Changing a minibinder against the p47 UBX domain

The starting design is a helical minibinder of 86 residues that sits against the strands and neighbouring loops of the UBX domain of human NSFL1 cofactor p47.

Target: ESEPTTNIQIRLADGGRLVQKFNHSHRISDIRLFIVDARPAMAATSFILMTTFPNKELADESQTLKEANLLNAVIVQR

Starting design: SKEDEQYLDAIALLTEMFSEVQEKGIEDPEKLEKVVERYAKKILKVTSSARIVERALNNVKRKAGKLNAAEEFLFNRMLSFFKAQQ

In silico complex, binder last:
């Protein structure tokens, strides 16, 4: 598919780091799914996704990555 | 690509720099300069390219929207550091 893509860097709660390509139209919830796929134990754990600069929780996980201004962003699992 | 990896790594380090200054409330220019020096050394391990660092700085600034005085200091000093490396 020729849809526009971006790289998202994920800082995991365990200190690990993932880098994954997503479509601009993927949603923040897709990042959550990716984390759970990479760390299945996290499916039973309540965690939030946030950025550190600006410092904010990504509360509306239905937003696309483009809408949320997250292209090439670093996202932290906390 | 190698350039893409350098760009992403620079974004991560610059994001850490801005976040540290914001969390600690650093406003003293002397302290801000030491922060810039510490992160510039880390970024040099990734790239010496002013172009890549400028792209990364602009990406971080775009996400923040508006930078306060301390953050503008960080932006300008980091960019100047890498331009001087040419």
């Amino acid at each position: 598919e020729s849809e526009p893509t971006t790289n998202i860097q994920i800082r995991l709660a365990d200190g690990g780091r993932l880098v994954q390509k997503f479509n601009h139209s993927h949603r923040i919830s897709d990042i959550r799914l990716f984390i759970v796929d990479a760390r299945p134990a996290m499916a039973a754990t309540s965690f939030i996704l946030m950025t550190t600069f600006p410092n904010k929780e990504l509360a509306d996980e239905s937003q696309t990555l483009k809408e949320a201004n997250l292209l090439n962003a670093v996202i932290v699992q906390r | 690509s190698k350039e893409d990896e350098q760009y992403l790594d620079a974004i991560a380090l610059l994001t850490e720099m801005f976040s540290e200054v914001q969390e600690k409330g650093i406003e003293d220019p002397e302290k801000l300069e030491k922060v810039v020096e510490r992160y510039a050394k880390k970024i040099l391990k990734v790239t010496s390219s002013a172009r890549i660092v400028e792209r990364a700085l602009n990406n971080v600034k775009r996400k923040a929207g508006k930078l306060n005085a301390a953050e503008e200091f960080l932006f300008n000093r980091m960019l100047s550091f890498f331009k001087a490396q040419q």

On binder helix 1, Leu8 meets target Asn7, Gln9 and Asn72, while Asp9 and Glu16 form salt bridges with target Arg17 and Arg11. Binder Phe18, Gln22, Val60, Ala64, Leu67 and Glu71 surround Phe53, on a target loop, and helix 3 lies along target Asn69 to Ala73. All structures and outcomes here are computed, not measured. Each step starts from the best design so far, called the working design, and is compared with it.

Step 1. Binder Ile11 grazes target Asn72 and Val74, and binder Ala69 has no stable contact. Binder Lys63 lies against target Leu70 and Ala73 and hydrogen-bonds to the Leu71 backbone. Which binds more tightly, the I11L/K63R/A69Y variant or the working design? Prediction: The working design, by far. The variant cannot be placed reliably on the target, so its contacts offer no explanation and no single change can be blamed.

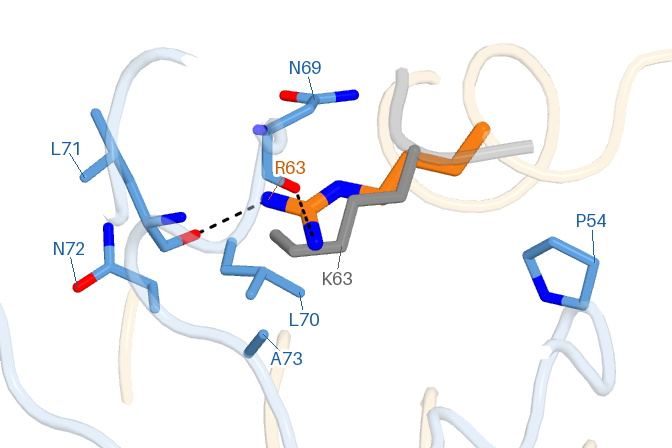
K63R, with the old side chain in gray, the new one in orange and target residues, including Leu70, Leu71 and Ala73, in blue. These views use one predicted model apiece and draw its polar contacts as dashes; only those that persist from model to model count as bonds in the text.

Step 2. Binder Leu8 rests against target Asn7 and Asn72, with a backbone hydrogen bond to Gln9, and binder Ser19 touches target Thr52. Would L8R/S19H make the binder better? Prediction: Probably not; it looks far worse. No dependable binding arrangement emerges. Both new side chains are larger and may crowd helix 1 off the target, though their effects are not separated.

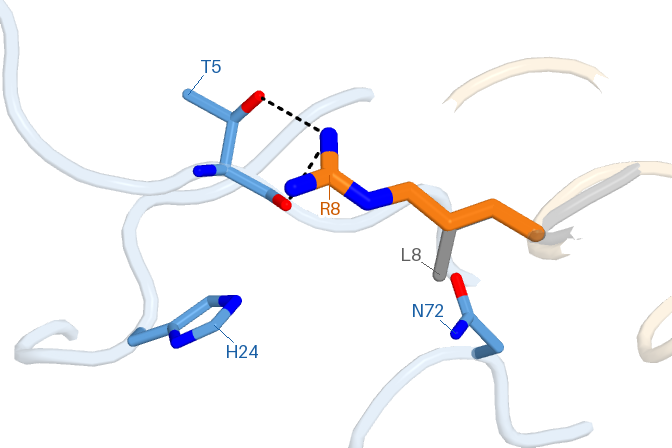
L8R, with the old binder laid onto the new pose, beside target Thr5, His24 and Asn72.

Step 3. What happens to binding with L8Y alone, which replaces the leucine lying against target Asn7 and Asn72? Prediction: Binding gets much weaker. Binder Tyr8 keeps the leucine's contacts, and Ile11 settles against target Asn72. However, binder Asp9 loses its salt bridge to target Arg17, and helix 3 loses hydrogen bonds to target Asn69 and Leu71. The bulky ring probably shifts how the whole binder sits.

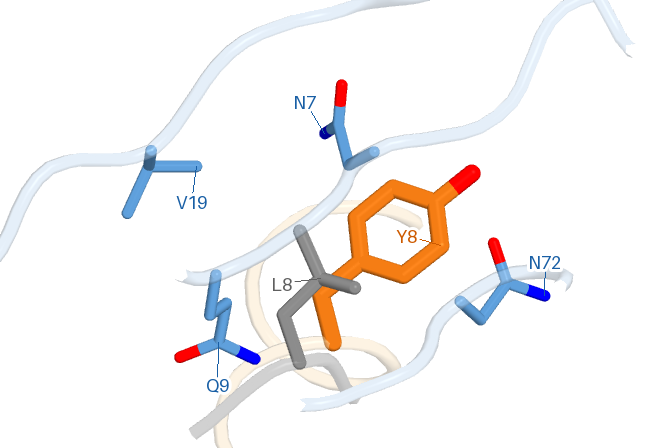
L8Y among target Asn7, Gln9, Val19 and Asn72.

Step 4. Binder Glu16 pairs its charge with target Arg11. Does E16Q improve or worsen binding? Prediction: Neither; it looks neutral. The uncharged Gln16 finds no lasting partner, and the backbone hydrogen bond from binder Arg62 to target Asn69 also goes. The salt bridge seems to add little, perhaps because water competes for both charges.

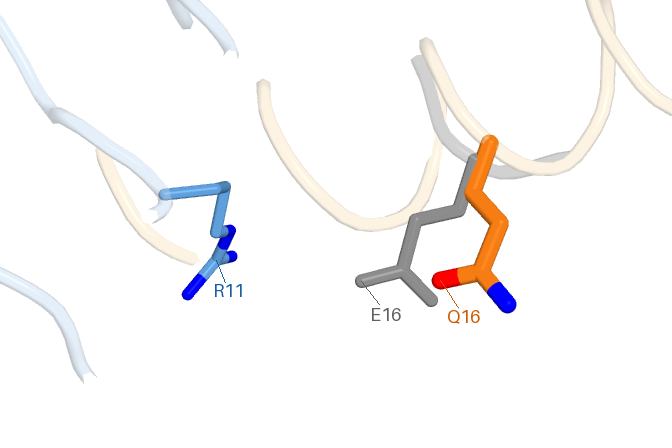
E16Q beside target Arg11.

Step 5. Binder Phe18, Ala64 and Glu71 all touch target Phe53. What does F18M/A64L/E71L do to the interaction? Prediction: It loosens it greatly, leaving the binder's position uncertain. Hydrophobic side chains usually suit an aromatic ring, so the trouble may lie in the altered shape of the pocket.

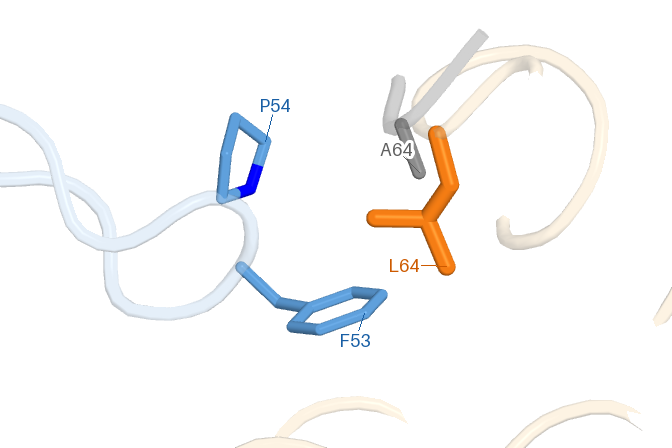
A64L next to target Phe53 and Pro54.

Step 6. Binder Tyr7 leans on target Asn72, Thr15 skims target Thr52 and Phe53, and Ala64 touches that same ring. Does Y7L/T15E/A64P strengthen the binder's hold? Prediction: No, binding stays roughly where it was. Glu15 fits more closely against target Thr52 and Phe53, and helix 1 gains contacts with target Asn7, Gln9 and Val19. But Leu7 and Pro64 draw away, binder Leu8 loses its backbone hydrogen bond, and binder Lys63 releases target Leu70 and Leu71. Gains and losses plausibly cancel, and the starting design remains the working design.

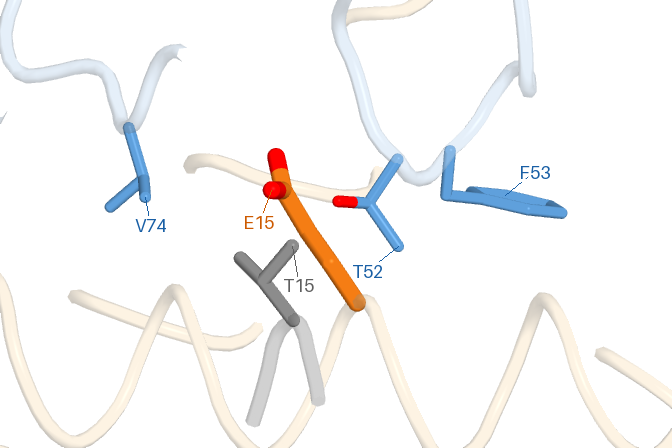
T15E with target Thr52, Phe53 and Val74.

Step 7. Y7F/T15L/E72Q replaces the tyrosine against target Asn72, the threonine brushing target Thr52 and Phe53, and a helix 4 glutamate with no regular partner. Which binds more tightly, this variant or the working design? Prediction: The variant, slightly, and it becomes the working design. Phe7 keeps the contact with target Asn72, Leu15 nestles against target Phe53 and Val74, and Gln72 stays clear. Binder Lys63 gains target Asn69, while binder Leu8 and Asn59 lose hydrogen bonds and Ser19 eases off target Thr52. Better filling at position 15 may explain the gain, but that change is not isolated.

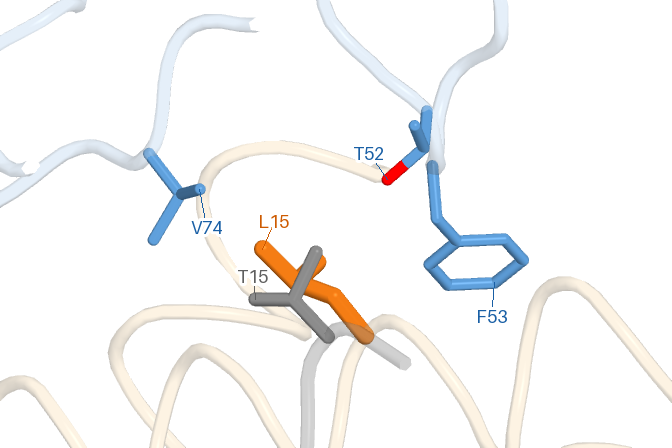
T15L with target Thr52, Phe53 and Val74.

Step 8. Binder Phe18 and Ala64 both border target Phe53. Would F18L/A64Y make the binder better? Prediction: Probably not; it looks much worse. The modelled complex is too uncertain to read contacts from. Losing the aromatic partner at 18, adding bulk at 64, or both could spoil the pocket, as may also happen in step 5.

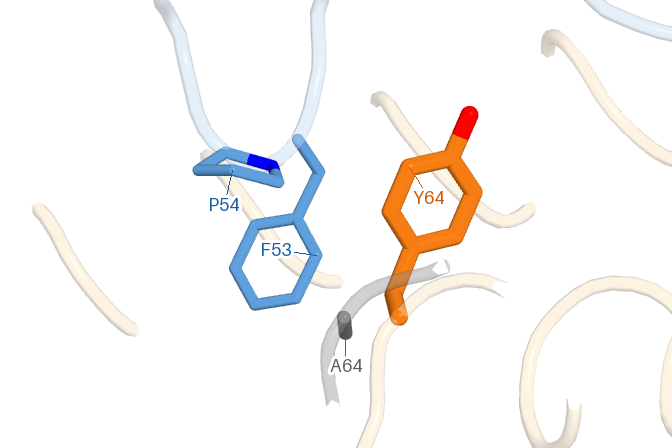
A64Y next to target Phe53 and Pro54.

Step 9. In the working design, Arg62 on helix 3 only just reaches target Asn69. What happens to binding with R62Q? Prediction: It improves, and the change is carried forward. Binder Gln62 hydrogen-bonds to target Asn69. Amides can both donate and accept hydrogen bonds, and the shorter side chain probably matches the distance better than arginine does.

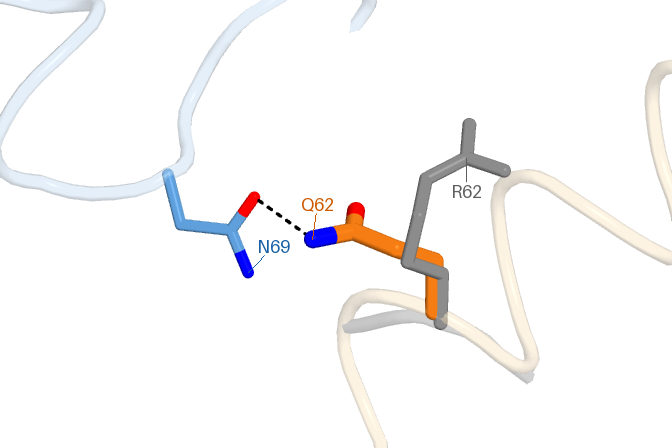
R62Q beside target Asn69.

Step 10. Binder Lys63 lies along target Asn69, Leu70 and Ala73 and hydrogen-bonds to the Leu71 backbone, whereas binder Lys83 makes no consistent contact. Does K63R/K83E improve or worsen binding? Prediction: Neither; it looks neutral, and the changes are not kept. Arg63 hydrogen-bonds to the backbone of target Asn69 and Leu71 and still touches Ala73, while Glu83 stays out of contact. Binder Leu8 and Asn59 regain hydrogen bonds, but the salt bridge to target Arg11 goes. Either long, positive side chain seems to suit this loop, suggesting that K63R alone does not account for step 1.

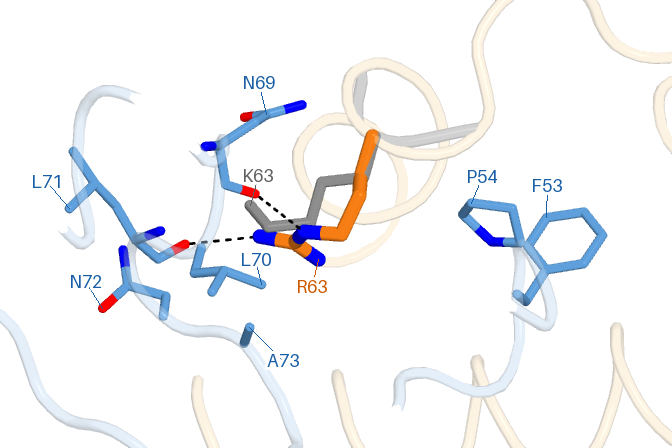
K63R with target Phe53, Pro54 and Asn69 through Ala73.

Step 11. Binder Leu15 sits against target Phe53 and Val74, and binder Glu16 pairs with target Arg11. What does L15Q/E16D do to the interaction? Prediction: It tightens it, and both changes join the working design. Gln15 still touches target Phe53 and now hydrogen-bonds to its backbone, while Asp16 preserves the salt bridge. Binder Asp4 gains a hydrogen bond to target Asn7, and binder Leu8 and Asp9 engage target Gln9. The bond to the backbone may seat helix 1 better, although the shorter acid could also contribute.

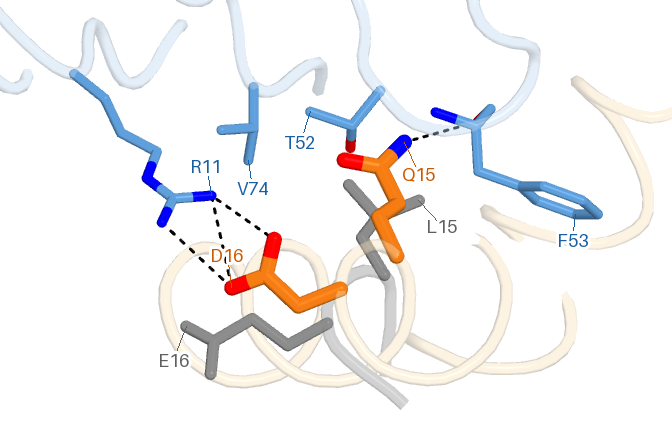
L15Q/E16D with target Arg11, Thr52, Phe53 and Val74.

Step 12. Binder Asp4 hydrogen-bonds to target Asn7. Does D4N strengthen the binder's hold? Prediction: No, binding stays about level, and Asp4 is retained. Asn4 makes only glancing contact with target Asn7, so this hydrogen bond near the end of the helix appears dispensable.

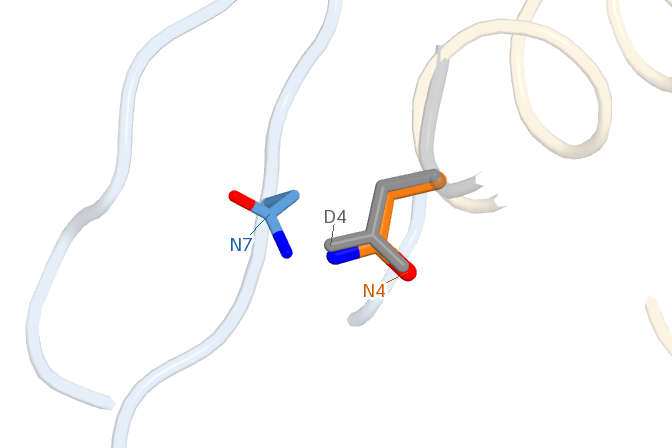
D4N beside target Asn7.

Step 13. Binder Asp4 bonds to target Asn7, Ser19 lightly brushes target Thr52 and Phe53, and Glu71 flanks that ring. Which binds more tightly, the D4N/S19H/E71W variant or the working design? Prediction: The working design does. His19 hydrogen-bonds to the backbone of target Thr52 and reaches Asn55, Trp71 touches target Phe53, and Asn4 again loses its bond. Meanwhile, binder Gln22 and Leu67 come away from target Phe53. Since D4N alone looks neutral, one or both larger rings probably disturb the pocket.

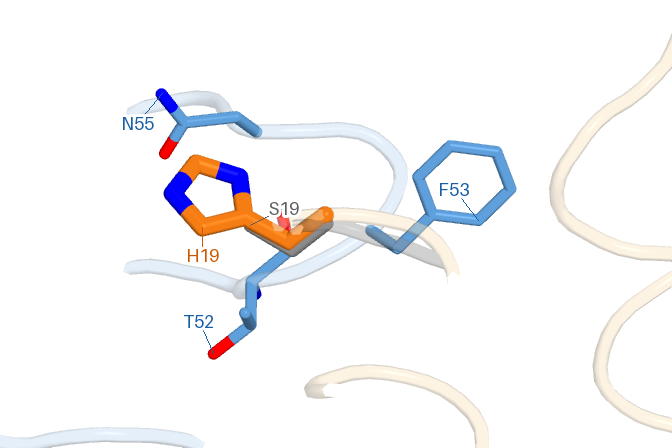
S19H with target Thr52, Phe53 and Asn55.

Step 14. Binder Phe7 rests on target Asn72, while binder Gln15 and Gln22 touch target Phe53, with Gln15 also bonding to its backbone. Would F7L/Q15E/Q22E make the binder better? Prediction: Probably not; it looks worse. Leu7 and Glu22 scarcely reach their partners, and Glu15 stays against target Phe53 without the hydrogen bond. Helix 1 also loses bonds to target Asn7 and Gln9, though new contacts form at target Leu71 and Asn72. Glutamate lacks glutamine's hydrogen-bond donor, which may matter, but the other changes could share the cost.

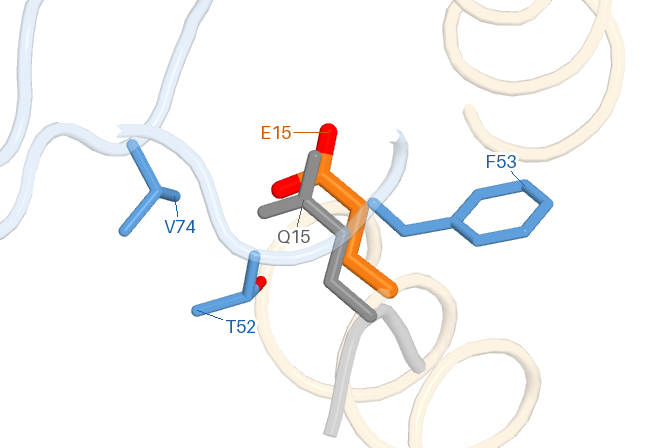
Q15E with target Thr52, Phe53 and Val74.

Step 15. Binder Gln15 both touches target Phe53 and hydrogen-bonds to its backbone. Does Q15L improve or worsen binding? Prediction: It worsens it, so Gln15 stays. Leu15 contacts target Phe53 and Val74, but its side chain cannot hydrogen-bond, and the contacts with target Asn7 and Gln9 gained in step 11 disappear. Binder Asp16 is still present, which points to glutamine as the likely source of that earlier gain.

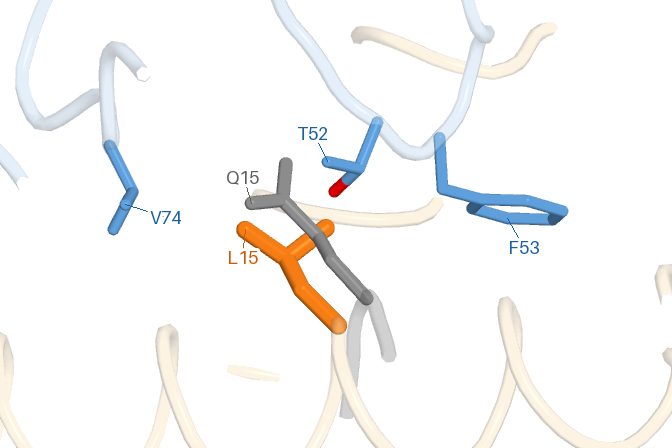
Q15L with target Thr52, Phe53 and Val74.

The best design overall comes from step 11: SKEDEQFLDAIALLQDMFSEVQEKGIEDPEKLEKVVERYAKKILKVTSSARIVERALNNVKQKAGKLNAAEQFLFNRMLSFFKAQQ

It differs from the start by Y7F/T15Q/E16D/R62Q/E72Q and is predicted to bind far better, with a confidently modelled interface.

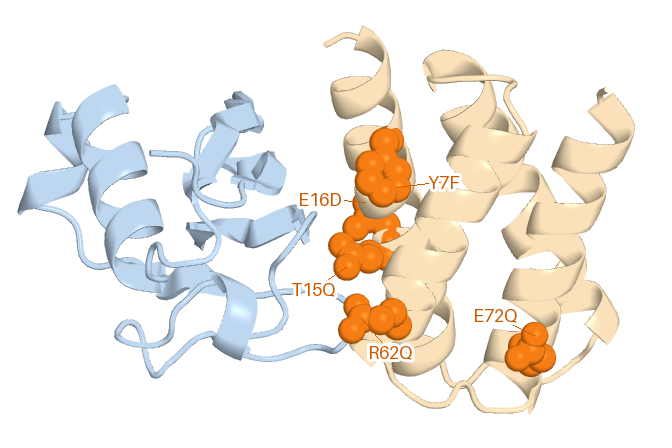
The whole final complex, with the target in pale blue, the binder in pale orange and the side chains that differ from the start as orange spheres.

What does this target want from a binder? The predictions favor a close-fitting pocket around target Phe53, lined by binder Phe18, Gln22, Val60, Ala64, Leu67 and Glu71. At binder position 15 they favor glutamine, which can both lie against target Phe53 and hydrogen-bond to its backbone. Along target Asn69 to Ala73, they favor an amide at binder position 62 and accept a long, positive side chain at 63. On helix 1, the best design keeps an aromatic ring at 7 and leucine at 8, while the acids at 4 and 16 each seem replaceable by an amide.

The predictions argue against tyrosine, and possibly arginine, at binder position 8. They also disfavor combinations that replace Phe18 while putting a large residue at 64, or that add rings at 19 and 71. Around target Phe53, preserving the fit appears to count for more than adding hydrophobic bulk.